The target is an SCP2 domain-containing protein from Actinomycetota.

Target sequence: MSKWLSQEWLDETRKMAEGQPDRPGASARMQYVVTGAPDGDIEYYWVLENGKILESQLGRLDDAEVTLTTGYDDAMKIQKGELDANAAFMQGKVKVTGNMAKVMSLLPITNSPEYKQLQAEISAITEF

Starting binder: MSKEEKIQEIIEEALKLLEGVPFFGKYKDQLREEILGMPVEEQKHMGFIILEHLYEYNPENRERVRELLRKLREIQ

The predicted pose of the binder on its target:
Amino acid sequence: MSKWLSQEWLDETRKMAEGQPDRPGASARMQYVVTGAPDGDIEYYWVLENGKILESQLGRLDDAEVTLTTGYDDAMKIQKGELDANAAFMQGKVKVTGNMAKVMSLLPITNSPEYKQLQAEISAITEF
Amino acid sequence: MSKEEKIQEIIEEALKLLEGVPFFGKYKDQLREEILGMPVEEQKHMGFIILEHLYEYNPENRERVRELLRKLREIQ
């Protein structure tokens, strides 16, 4: 078990994601912001290349193409599988700053059975 | 109509449907500009992504979305 959104958790989930299918063209430099966490906002980023997470780090990515901002409670529901990520996006619960078409281009991944299985596995090892 | 114009017409209809989803109206103009700046085959790909997402998550418009998917698939 690792604490949700800790660096250890980010490292473990990146490693767990190595088994995901290659997705040519699914590449993005993505900033995440989780607002309203108990100890303040949490910032982390992913560097995706063809569907693989090359980097997963706490902090800010200088050249992020897009920033996704989500409230802590909604982000937790998504991580627990209580709220579908694509449904959350359609409900306006994820604020997008930057390249919106890039976000849209990644939606088939988050709707895939492989990604949903990974999210369930990650939830099982997550300390909330 | 040219291939590009046919695809762009479908993109406009897809964006109109997406705008009808709460909280997306503010992104319509930005998303249009981003998509139309792409090569035409990428615009077609984005059309499929938007329409398939609407089909899955916006069931009230599925008949129109299915029609637009069929039209987009038939271009070339």

Every structure and every change in binding we discuss is a computed prediction, not an observation.

## Positions 31 and 53

The p.Leu31Phe and p.His53Phe variant's predicted affinity drops sharply from that of the starting binder, our first baseline. The binder's Phe31 meets the same target residues as leucine did, Met100, Ala101 and Met104, while its Phe53 adds the target's Phe89 to the histidine's partners. Crowding is possible, but we cannot blame either ring individually.

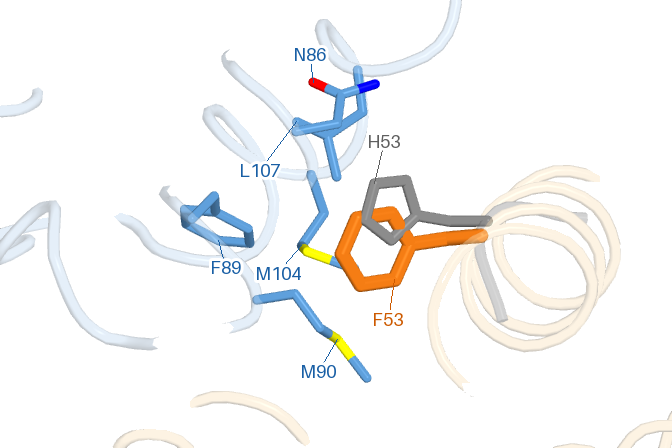
Here is p.His53Phe near target Asn86, Phe89, Met90 and Leu107, with the old side chain gray, the new orange and the target blue. In every panel, a dashed line is a polar contact in that particular model; the text goes by what most predictions agree on, which may be fewer bonds.

## Position 24

Relative to the baseline, p.Phe24Met raises predicted affinity. In this binder loop, phenylalanine lies against the target's Phe89, Met90 and Met100; methionine keeps Phe89 and Met90. A long, flexible chain may settle into this greasy patch more comfortably than a rigid ring. This variant becomes the baseline.

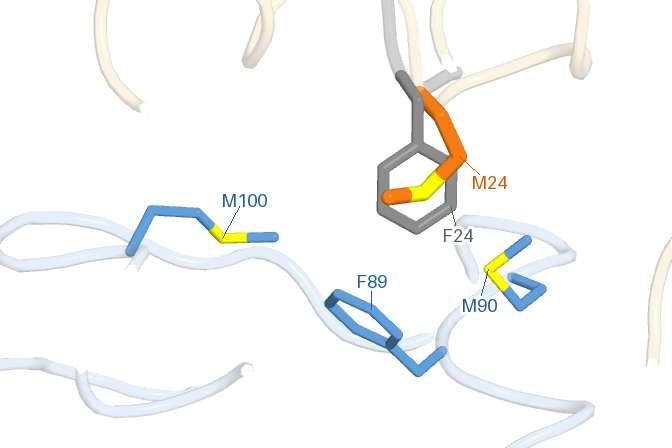
We see p.Phe24Met beside target Phe89, Met90 and Met100.

## Position 3

We modify the binder through p.Lys3Arg, and its computed affinity holds steady. The replacement preserves a positive charge in the first helix, where neither side chain makes lasting contact with the target. We keep lysine.

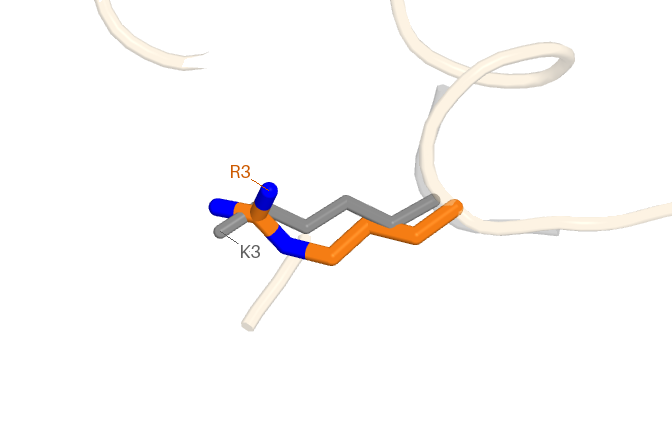
This is p.Lys3Arg, with no target residue nearby.

## Position 27

The p.Tyr27Phe variant's affinity is expected to sink below the baseline. Tyrosine, in the binder's second helix, hydrogen-bonds to the backbone of target Val96 and rests on Val96 and Met100. Phenylalanine, lacking the hydroxyl, retains only Met100, and the binder's Leu31 and Ile50 slip off target Met104. The hydroxyl seems to help position this particular binder, so tyrosine stays.

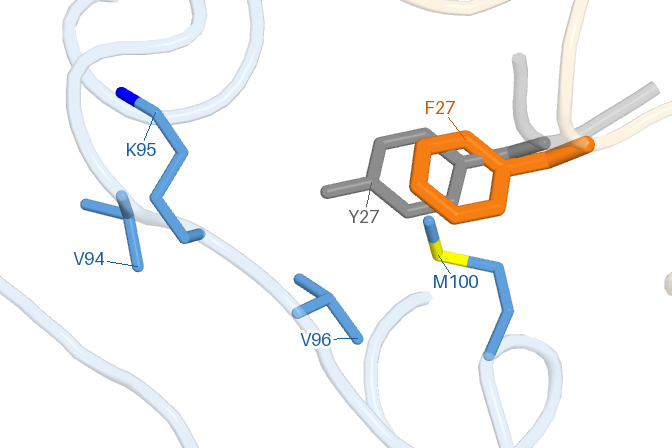
The view shows p.Tyr27Phe with target Val94, Lys95, Val96 and Met100.

## Position 53

Judged against the baseline, the p.His53Met variant's modelled hold on the target is firmer. Histidine, in the binder's third helix, touches target Asn86 and Leu107; methionine reaches Met90 as well. A less polar side chain plausibly suits these largely hydrophobic neighbours. We carry Met53 forward.

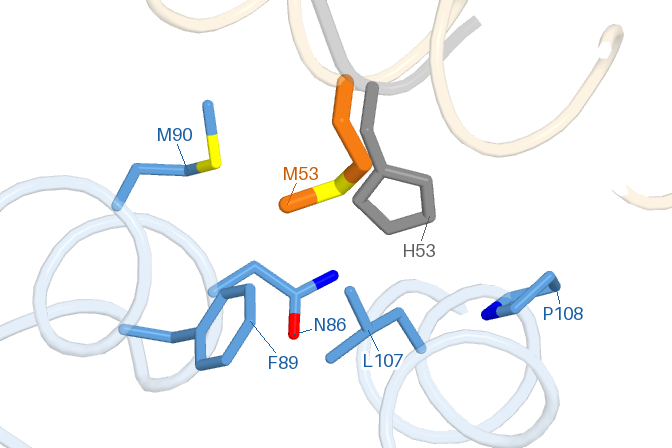
Here p.His53Met appears among target Asn86, Phe89, Met90, Leu107 and Pro108.

## Positions 34 and 38

The p.Glu34Arg and p.Met38Lys variant's predicted affinity decreases steeply, and no reliable bound arrangement emerges. In the baseline, the binder's loop residue Met38 only grazes target Ala101, but its second-helix Glu34 hydrogen-bonds to the backbone of target Met100 and Ala101. A carboxylate suits the exposed amide groups at a helix's start, as arginine would not. That is a likely explanation, although the replacements are not separated. We keep neither.

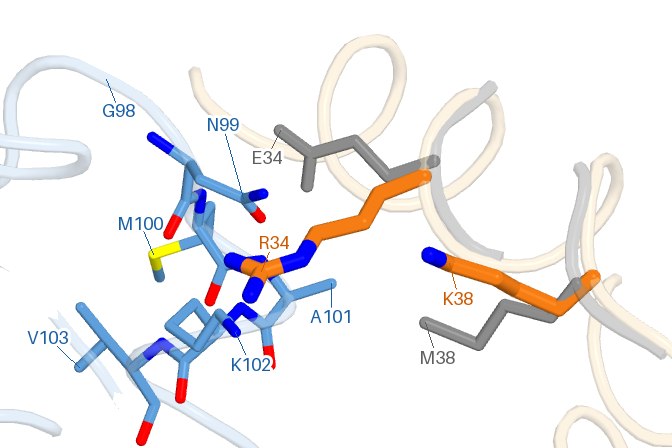
Laid onto the earlier pose, p.Glu34Arg and p.Met38Lys are shown with target Gly98 through Val103.

## Position 23

Compared with the baseline, p.Phe23Tyr leaves predicted affinity about where it is. Either ring in this binder loop rests on the target's Gln91 and Gly92, and the added hydroxyl finds no steady partner. The baseline stands.

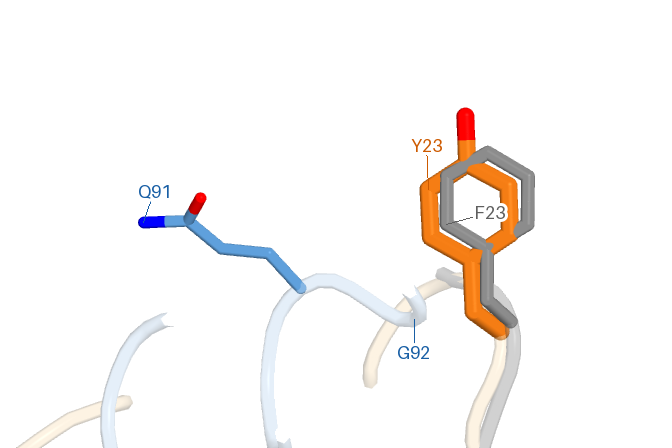
We see p.Phe23Tyr beside target Gln91 and Gly92.

## Position 49

The binder receives p.Ile49Arg, and its computed affinity falls a long way. Isoleucine, in the third helix, fits against target Met104, Ser105 and Pro108; arginine keeps only Pro108. A long, charged side chain is presumably a poor substitute for that compact hydrophobic fit. Isoleucine stays.

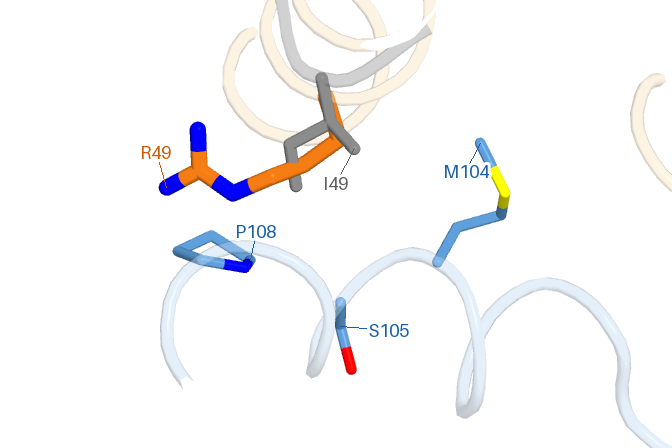
This is p.Ile49Arg facing target Met104, Ser105 and Pro108.

## Positions 23 and 53

The p.Phe23Arg and p.Met53Tyr variant's affinity is expected to rise above the baseline. The binder's Arg23 preserves the contacts with target Gln91 and Gly92, and also leans on Met90 and hydrogen-bonds to its backbone. Its Tyr53 trades target Asn86 and Met90 for Met104, keeping Leu107. Meanwhile, the binder's Val21 and Pro22 settle onto target Met90. Either replacement could be responsible, and both enter the baseline.

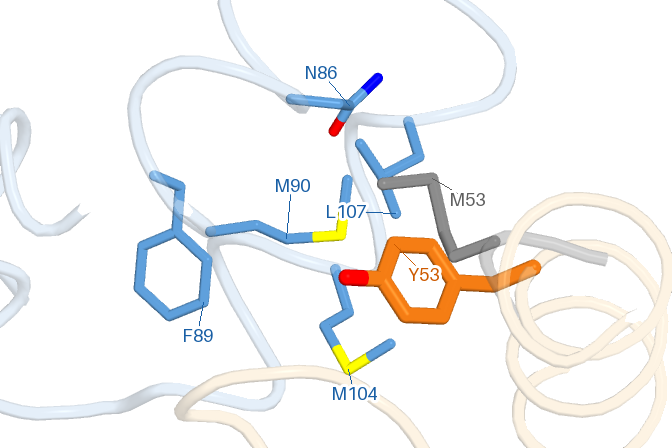
The view shows p.Met53Tyr with target Asn86, Phe89, Met90, Met104 and Leu107.

## Positions 26 and 71

Against this baseline, the p.Lys26Glu and p.Lys71Arg variant's modelled grip is neither firmer nor looser. These positions, in the binder's second and fourth helices, make no stable target contact before or after. The binder's Arg23 shifts its backbone hydrogen bond from target Met90 to Phe89, apparently without cost. We adopt neither replacement.

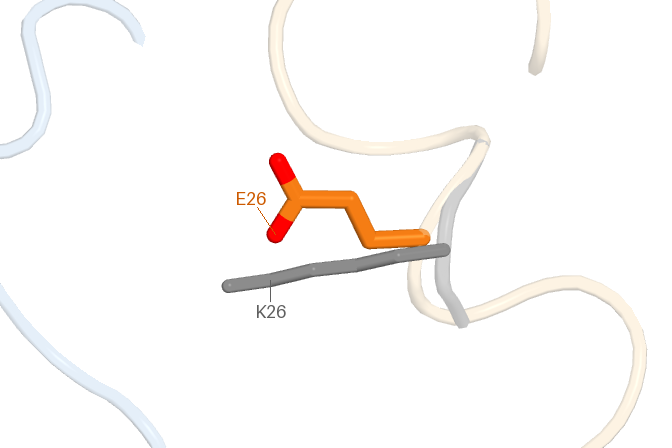
Here is p.Lys26Glu, with no target residue in range.

## Position 54

The p.Leu54Ala variant's predicted affinity is maintained. Although it neighbours Tyr53 in the binder's third helix, neither leucine nor alanine engages the target, which may be why trimming it matters so little. The baseline is unchanged.

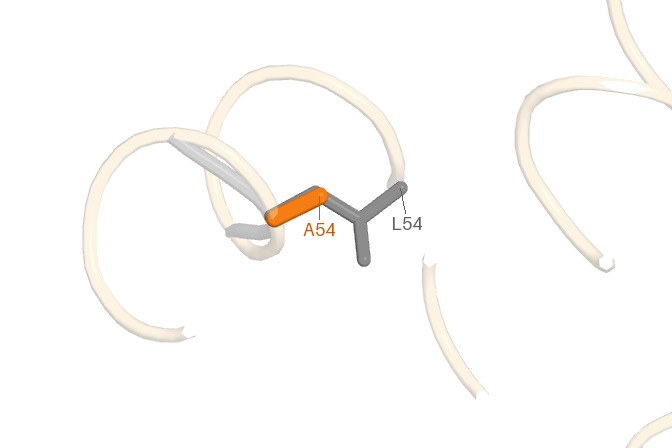
We see p.Leu54Ala, too far from the target for any of its residues to appear.

## Positions 27 and 52

Together, p.Tyr27Phe and p.Glu52Asp keep predicted affinity near the baseline. Binder position 52, in the third helix, stays clear of the target. Phe27 again gives up the hydrogen bond to target Val96, but now the ring, with or without its hydroxyl, touches target Phe89 as well as Met100. That packing may make the bond more dispensable than before. Neither replacement is retained.

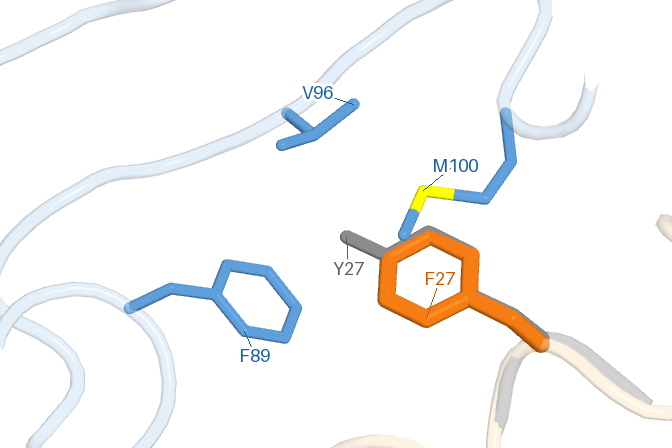
This is p.Tyr27Phe among target Phe89, Val96 and Met100.

## Position 31

We introduce p.Leu31Ala, and computed affinity falls. Leucine reaches from the binder's second helix to target Met100, Ala101 and Met104, whereas alanine touches only Met104. The binder's Met24, Ile49 and Tyr53 also lose that methionine, suggesting that leucine supports the packing around it. We keep leucine.

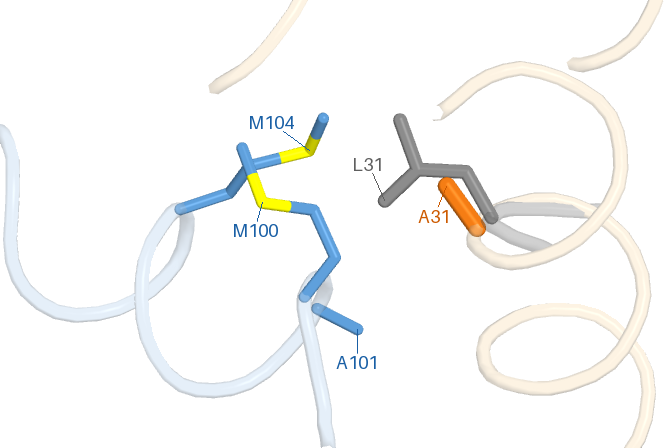
The view shows p.Leu31Ala opposite target Met100, Ala101 and Met104.

## Position 47

The p.Gly47Ala variant's affinity is expected to stay level with the baseline. Alanine generally favors a helix more than glycine does, but neither makes sustained target contact from this spot in the binder's third helix. Glycine remains.

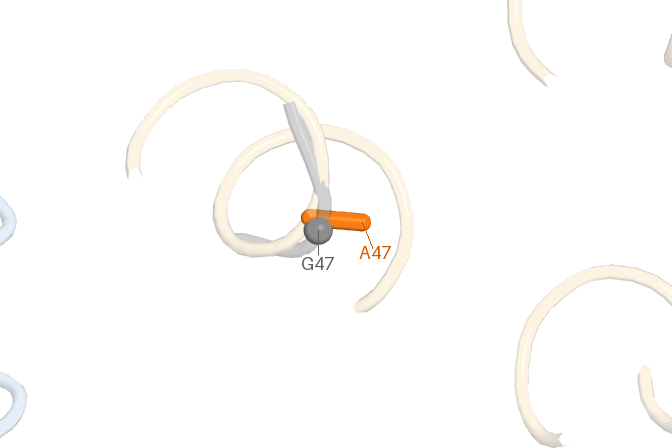
Here is p.Gly47Ala, with no target residue close by.

## Position 35

Beside the baseline, the p.Ile35Ser variant's modelled hold is much looser. Isoleucine, in the binder's second helix, merely brushes target Ala101, and serine has no steady contact, which hardly explains so large a loss. Yet the binder's Pro22 and Arg23 stop packing on target Met90, and its Tyr27 leaves target Phe89. Perhaps isoleucine braces the binder's own fold, and we retain it.

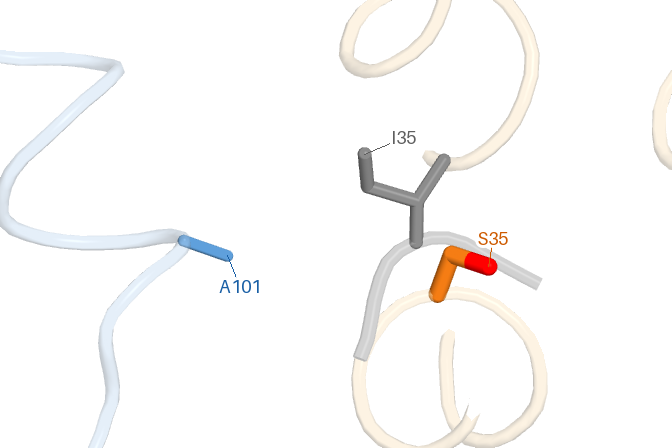
We see p.Ile35Ser near target Ala101.

## Position 22

The p.Pro22Ile variant's predicted affinity decreases substantially. Proline sits against target Met90, while isoleucine only skims Met90 and Gln91. Next door, the binder's Arg23 loses both its packing and its hydrogen bond with that methionine. Proline restricts the backbone, so it may hold this binder loop in a useful shape. It stays.

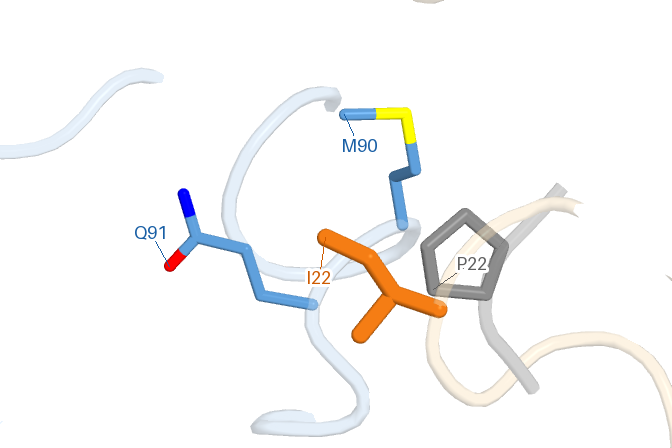
This is p.Pro22Ile beside target Met90 and Gln91.

## Positions 49 and 50

From the same baseline, p.Ile49Phe and p.Ile50Phe greatly lower predicted affinity. In the binder's third helix, Phe49 abandons target Met104 and Pro108, keeping Ser105 and reaching Gly25. The binder's Phe50 still touches target Met104, but its Pro22 and Arg23 lose their packing on target Met90. The rings may be too bulky together, though we cannot apportion the effect. Both isoleucines remain.

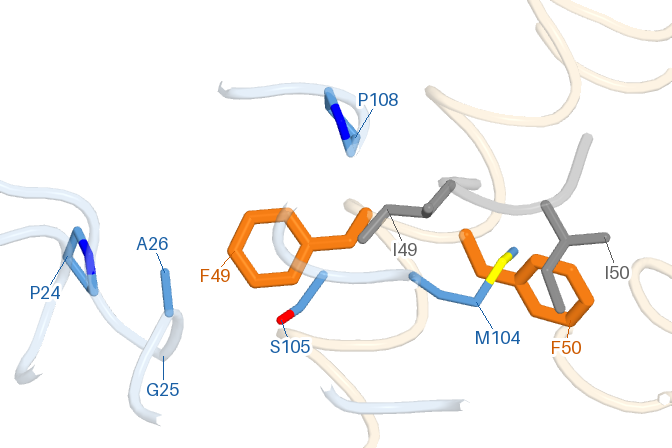
The view shows p.Ile49Phe and p.Ile50Phe with target Gly25, Met104, Ser105 and Pro108.

## Positions 27 and 54

We combine p.Tyr27Phe with p.Leu54Ala, and computed affinity holds steady. The binder's Ala54 makes no lasting target contact, and its Phe27 keeps target Phe89 and Met100 while losing the bond to Val96. Once more, ring packing seems sufficient in this background. The baseline stands.

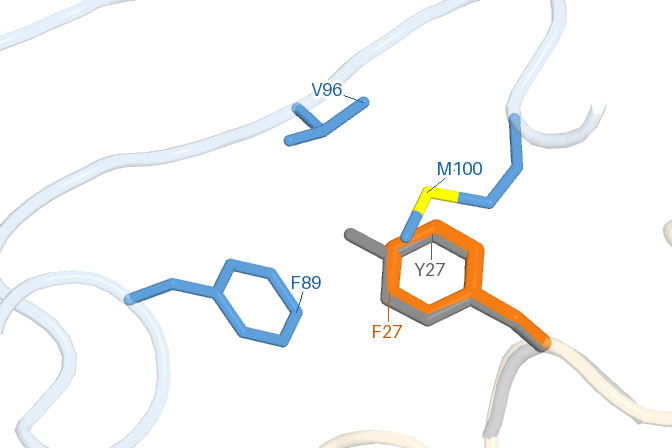
Here p.Tyr27Phe appears with target Phe89, Val96 and Met100.

## Position 24

The p.Met24Val variant's affinity is expected to sink far below the baseline. The binder's Met24 now spans target Phe89, Met100 and Met104. Valine touches Phe89 and Met90 instead, and the binder's Pro22 and Arg23 lose their hold on that methionine. A short, branched side chain probably lacks the reach and disturbs the loop. We keep methionine.

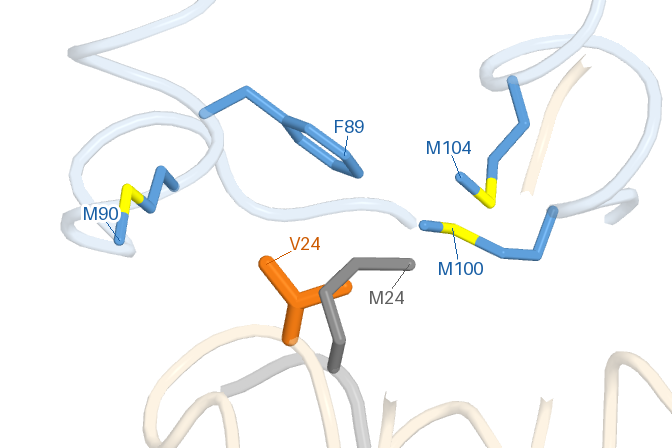
We see p.Met24Val among target Phe89, Met90, Met100 and Met104.

## What the target asks of a binder

The best design carries p.Phe23Arg, p.Phe24Met and p.His53Tyr. It is predicted to bind far more strongly than the starting binder, with a confidently modelled interface.

Final binder: MSKEEKIQEIIEEALKLLEGVPRMGKYKDQLREEILGMPVEEQKHMGFIILEYLYEYNPENRERVRELLRKLREIQ

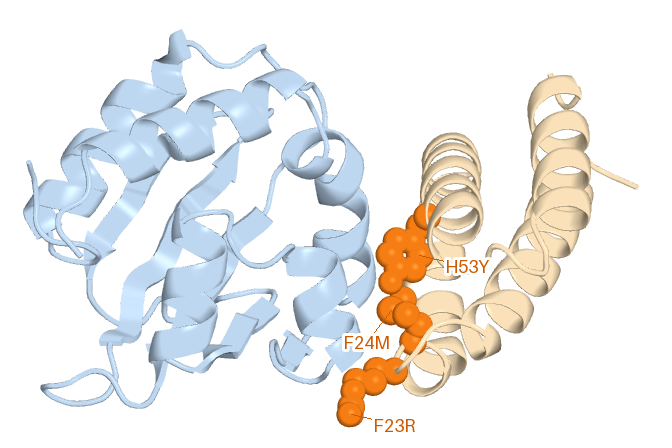
The final complex shows the target in pale blue, the binder in pale orange and the changed side chains as orange spheres.

The predictions favor covering the target's hydrophobic Phe89, Met90, Met100, Met104 and Leu107 with side chains that fit. On the binder, that means flexible methionine at 24, an aromatic ring at 27, leucine at 31 and isoleucines at 49 and 50. At 53, methionine outperforms histidine, and tyrosine does better still when paired with Arg23. The binder's Pro22 and Ile35 appear to provide structural support.

Around this packing, the favored design hydrogen-bonds to the target's backbone through binder Arg23, Tyr27, Gln30 and Glu34, although the value of Tyr27's hydroxyl depends on context. Changes tried at binder positions 3, 26, 47, 52, 54 and 71 offer no predicted gain.

The predictions argue against shrinking binder residues 24, 31 or 35, exchanging Pro22 for isoleucine, or putting arginine at 49. They also disfavor paired phenylalanines at 31 and 53 or at 49 and 50, and positive charges at 34 and 38 together.